# Nanobody variants against a DUF3846 domain-containing protein

The nanobody covered a surface of the DUF3846 domain-containing protein where a helix and strands formed a hydrophobic patch bordered by acidic loops. All structures and binding effects here were computed, and none was tested experimentally.

Target sequence: MANAILITPTGDVTEEQVNGLEDFQQHVGGYVEALSSDDGDHTIWLNEEGKIAGLPVNSKGHRIVHELTILAPDDVIVGPVLITGDLADDGETYLPPTKALRERLGLDD

Starting nanobody: QLQLVESGGGLVQAGGSMRLSCAASRNIKGYIVGWHRQAPGKQRELVAKIGKTSTDYADSVKGRFTISRDNTKNTVYLQMNSLKVEDTAVYYCAAGAPFVRHEYWGQGTQVTVSS

Backbone model:
């Protein structure tokens, strides 16, 4: 079952199933960092070294992340953007993205 | 980068109370945040931690210390009651998340409990 949304730097939006650390790292292309949305409903996963590695700007990802959380005016989102829901009650896993975000991105559910 | 700054430490008499604050530079709702302490000559030890719905405490502080969080202020608190001389230490907050390889640590705040 898909439990994450991937927005690529080329603008593709797909639903993905991520199970554990290796899948998160594979989708972002390296070690991950996490941002929480302001309302706490989502976690945004990025390559922690994306700017140093020169990954391409993700214009669609940037727009979506800016809708979910406040970014500094000069901040830029680079590389793949992987989005899950909030941290689950077990404190070890993440919930799937909300239906509202899926609808915002034109994804069937 | 996520930054953590502890505050609220100082000198307090035994039996007294003190509240420590850990202010984060970003939203930390998805993080597990812990308070650790290190007394002189001792190893750093976990005192309390808080996740989304759960808290956990070291046996030595159960019933005396309470960890809480205010996600609207990106701040985690440690309320310390019935303080003892052996609670004297530098207190650090740390934040981690599943799959994120680095824990983020503050610089610490000194708590000194006098008899």

Each variant was built on and compared with the incumbent, the best design so far. Numbering is sequential along each chain, without an antibody scheme. Swapped residues belong to the binder, and their contact partners to the target.

## F99Y/R101E

In CDR3, F99 lay against target G20, L21, F24, W45 and Y94, while R101 touched target Y31 and formed salt bridges with E48 and E49. Following F99Y/R101E, the binder was predicted to bind far more weakly. No reliable pose emerged, but glutamate facing acidic partners suggested repulsion.

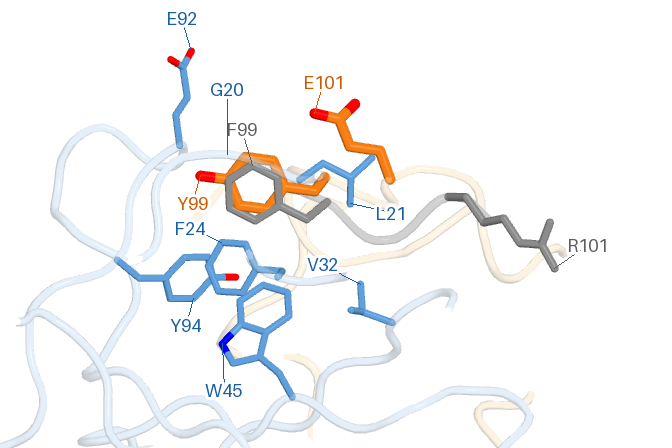
F99Y/R101E near target F24, W45 and Y94, with old side chains gray, new ones orange and target residues blue. Only one of the repeated predictions is pictured each time, with dashes for its possible hydrogen bonds; the description keeps to bonds found in a majority of the models.

## P98L/F99I

P98 rested on target L87, E92 and Y94, beside F99 in the hydrophobic patch. With both swapped, binding was expected to fall sharply relative to the incumbent. The pose was uncertain; branched isoleucine may have fitted the patch poorly.

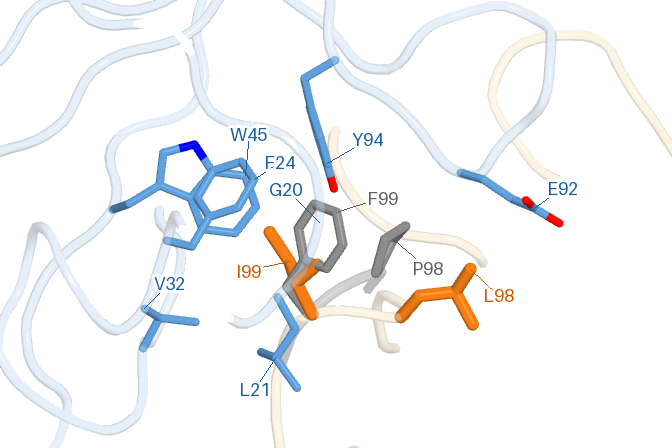
P98L/F99I with target F24, W45 and Y94.

## K52R/R101E

K52 in CDR2 paired with target D86 and D89 and hydrogen-bonded to the L87 backbone; R101 paired with E48 and E49. In this model, K52R/R101E appeared to leave the binder far worse at binding. Its placement was unresolved, but since K52R preserved charge, the reversal at 101 seemed the likelier cause.

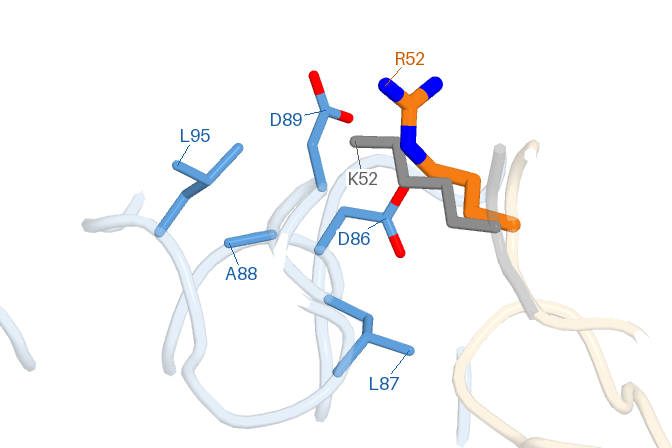
K52R laid onto the earlier design's pose, near target D86, L87 and D89.

## R26I/K52A

R26 in CDR1 leaned on target L35, and K52 engaged the acidic loop around D86. After these swaps, predicted binding was weaker. No dependable contacts were available, although alanine could not have kept lysine's salt bridges.

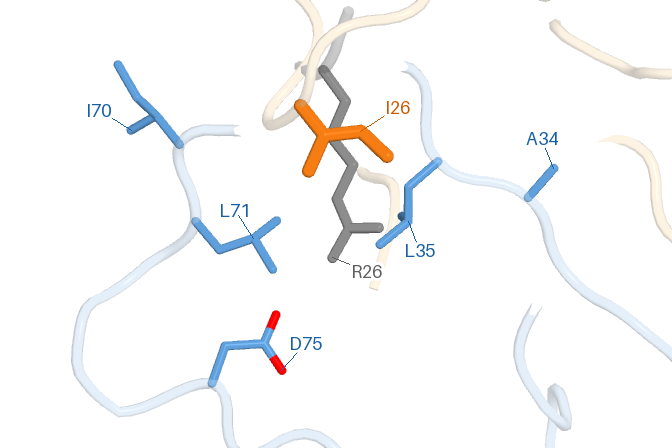
R26I with target L35, I70 and L71.

## G30D/F99E

The G30 backbone hydrogen-bonded to target S36, and F99 occupied the hydrophobic patch. Once both became acidic, binding was expected to decrease greatly. The model gave no settled pose, but burying a charge among nonpolar residues was probably costly.

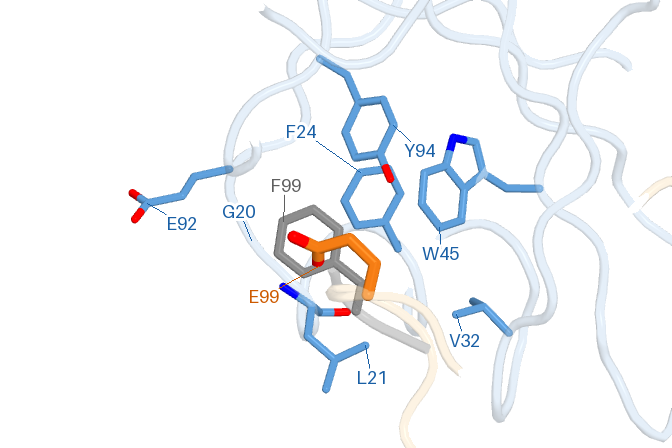
F99E with target L21, F24 and W45.

## P98S/R101L

P98 contacted target L87, E92 and Y94, while R101 reached Y31, E48 and E49. P98S/R101L appeared to leave the modeled binder much poorer at binding. The geometry was uncertain; serine offered less nonpolar surface and leucine no charge, so either could have contributed.

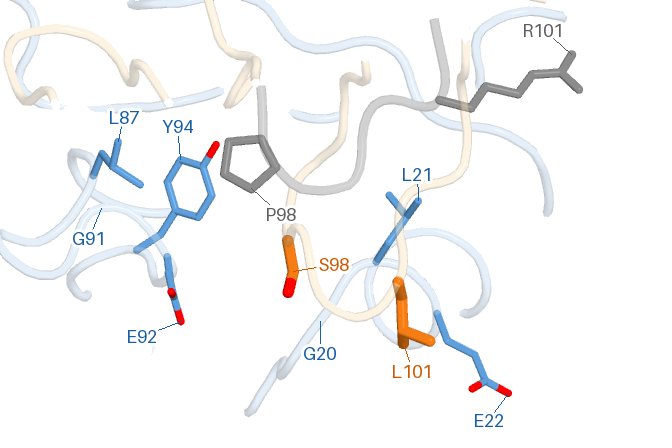
P98S/R101L with target L87, E92 and Y94.

## F99I/V100L

Next to F99 in its patch, V100 only grazed target V32, A34 and W45. Following F99I/V100L, the binder was predicted to bind more weakly, and the starting design remained the incumbent. Without a trustworthy pose, loss of the flat aromatic ring was only a plausible explanation.

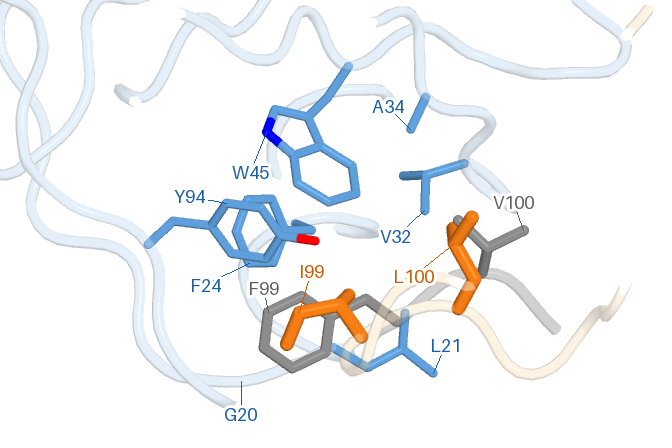
F99I/V100L with target F24, V32, A34 and W45.

## R26W/A97L

R26 lay against target L35, and A97 brushed Y94. With R26W/A97L, binding was expected to increase, and this variant became the incumbent.

W26 lightly touched target L71, and L97 skimmed A34, T43 and Y94. Binder L2 gained contact with L71, and binder K29 a salt bridge with D41. Binder N27 exchanged its S36 and S37 contacts for a hydrogen bond to the D38 backbone, while binder G30 released S36. The benefit may have come from this rearrangement, since neither new side chain made much contact.

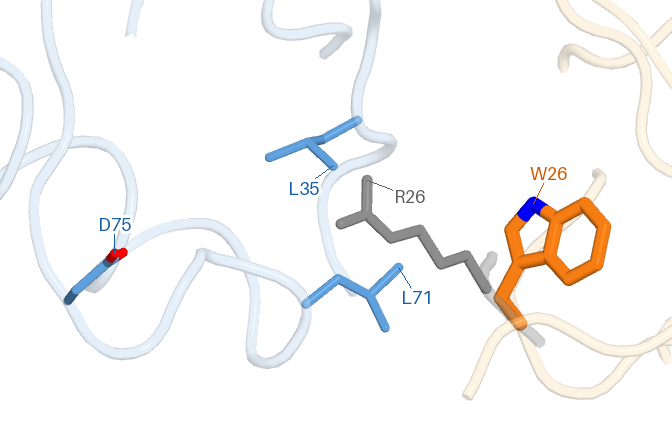
R26W with target L35, L71 and D75.

## W26R/V100S

W26 grazed target L71, and V100 sat loosely by V32, A34 and W45. In this model, W26R/V100S appeared to weaken binding greatly. No reliable pose was found, but small, polar serine may have suited those nonpolar neighbors poorly.

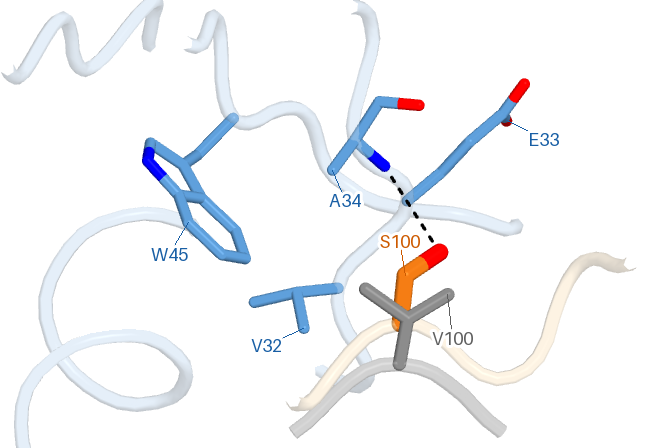
V100S with target V32, A34 and W45.

## W26R/G51V

W26 had only its light contact with target L71, and G51 had no steady partner. Following W26R/G51V, predicted binding was stronger, and both swaps were carried forward.

R26 hydrogen-bonded to target T69, V51 brushed L87 and G91, and binder K52 settled against L87, A88 and D89. Binder L2 and T53 lost contact with L71 and D89, respectively. Valine may have steadied CDR2 by replacing a flexible glycine. The shared W26R also pointed toward V100S as the previous variant's liability.

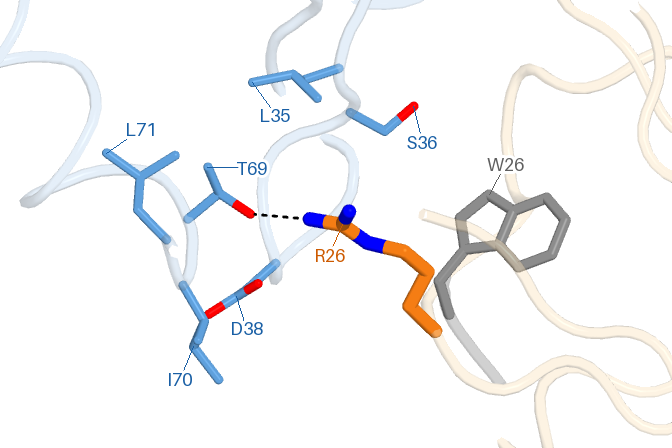
W26R with target D38, T69 and L71.

## K52H/F99M

K52 formed a salt bridge with target D86 and lay along L87 to D89; F99 filled the hydrophobic patch. For K52H/F99M, binding was expected to decrease relative to the incumbent. M99 kept phenylalanine's partners, while H52 hydrogen-bonded to D86 and the L87 backbone. Losing the salt bridge to a mostly neutral histidine probably contributed.

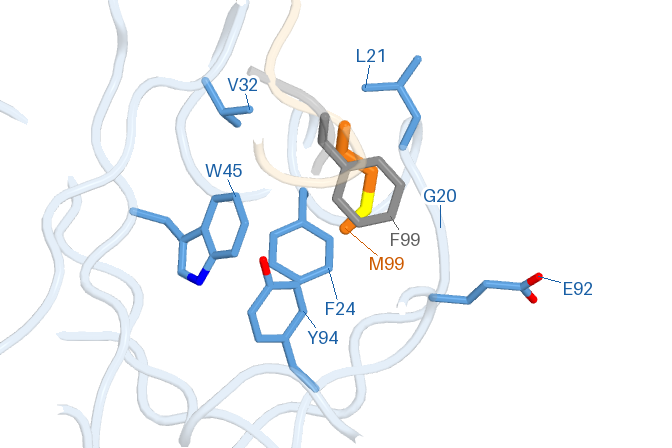
F99M with target L21, F24 and W45.

## R26T/Y31E

R26 hydrogen-bonded to target T69, and binder Y31 just reached S36. R26T/Y31E appeared to leave the modeled binder far worse at binding. Neither new residue held a steady contact, and binder K29 lost its salt bridge with D41. A more negative CDR1 likely matched the acidic surface poorly.

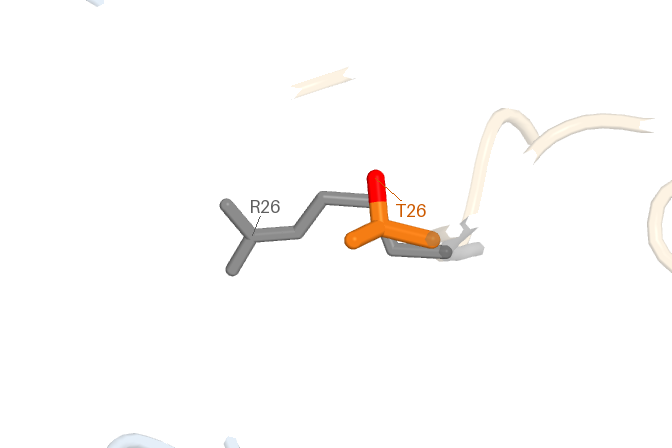
R26T with the old binder laid onto the new pose and no target residue close enough to draw.

## P98L/V100F

P98 rested on target L87 and Y94, while V100 skimmed V32, A34 and W45. Following P98L/V100F, the binder was predicted to bind more strongly and became the incumbent.

L98 kept proline's partners, added target E92 and made a backbone hydrogen bond to Y94, possibly because leucine has the amide hydrogen that proline lacks. F100 lay against E33 and A34. Binder R26 gained a hydrogen bond to the S37 backbone, and binder Y31 closed onto S36. Fuller packing by either swap could have helped.

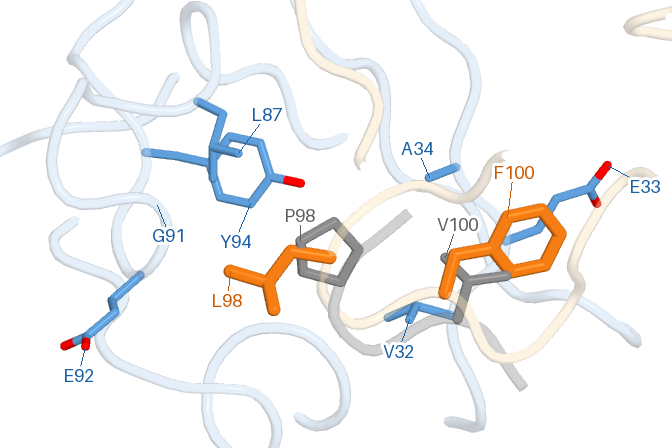
P98L/V100F with target E33, A34, L87 and Y94.

## L97Q/R101E

L97 contacted target A34, while R101 lay on target Y31 and paired with E48. Once both were swapped, binding was expected to drop steeply. Q97 made only glancing contacts, E101 had no steady partner, and binder L98 lost its hydrogen bond to Y94. Repulsion from target E48 may have loosened CDR3.

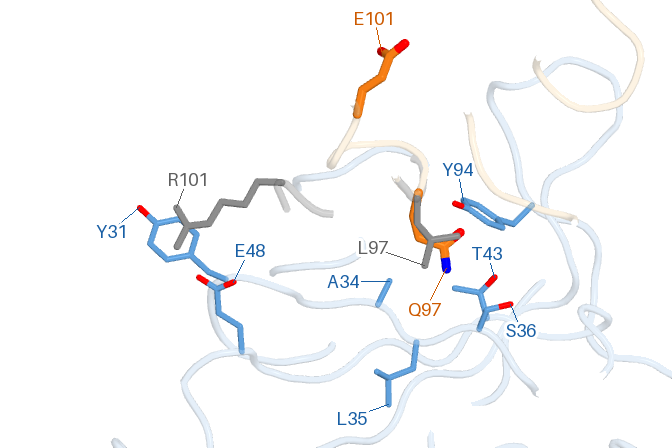
L97Q/R101E with target Y31, A34 and E48.

## K29H/F99Y

K29 touched target G40 and D86 and paired with D41; F99 sat in the hydrophobic patch. In this model, K29H/F99Y appeared to make binding much weaker. H29 merely brushed D86, whereas Y99 retained phenylalanine's partners. The lost salt bridge, a hydroxyl in nonpolar surroundings, or both could have been responsible.

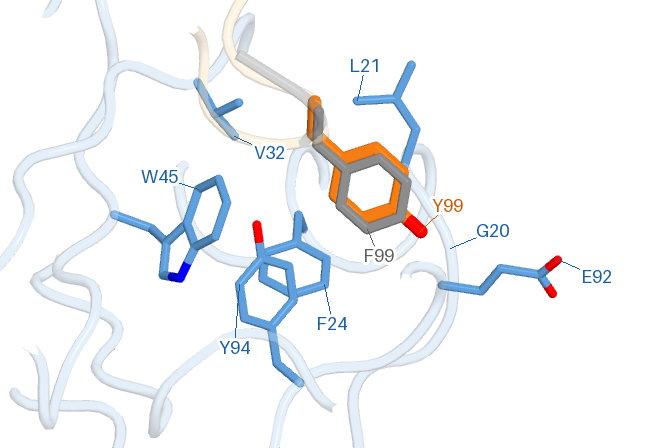
F99Y with target L21, F24 and W45.

## K52I/F99Y

K52 held the target loop from D86 to D89, and F99 the hydrophobic patch. Following K52I/F99Y, predicted binding was far weaker. I52 still touched L87 and D89 but lacked the salt bridge and hydrogen bond, a likely cost. Y99 again kept the same partners, so contacts alone did not reveal any penalty from its hydroxyl.

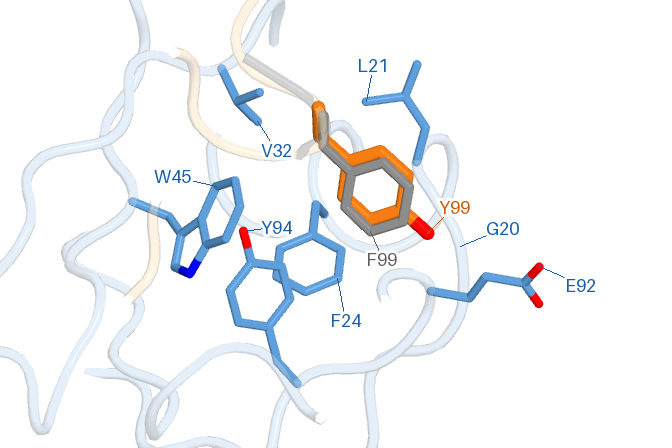
F99Y with target F24, W45 and Y94.

## The final design and what the predictions favored

The best design was the P98L/V100F variant, carrying G51V/A97L/P98L/V100F relative to the start, with arginine restored at 26. It was predicted to bind far better than the start, with a confidently modeled interface.

Final nanobody: QLQLVESGGGLVQAGGSMRLSCAASRNIKGYIVGWHRQAPGKQRELVAKIVKTSTDYADSVKGRFTISRDNTKNTVYLQMNSLKVEDTAVYYCAAGLLFFRHEYWGQGTQVTVSS

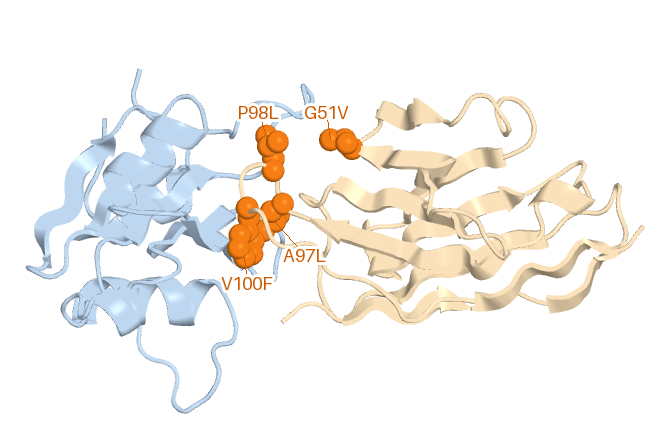
The final complex, with the target pale blue, the binder pale orange and side chains that differ from the start as orange spheres.

The predictions favored a hydrophobic CDR3, with F99 against target L21, F24, W45 and Y94. Bulky nonpolar neighbors extended that contact: L97 on target A34, L98 on L87 and Y94, and F100 on E33 and A34.

Around this core, they favored positive side chains facing the target's acids: binder R26 with D38, K29 with D41, K52 with D86 and R101 with E48. Binder N27 and Y31 added contacts with target D39 and S36, respectively.

The changes to avoid, by these predictions, were acidic residues at binder positions 30, 31, 99 or 101, loss of lysine at 29 or 52, serine at 100, and any tested replacement of F99, even tyrosine. Because the swaps always came in pairs, each single-position preference remained an inference.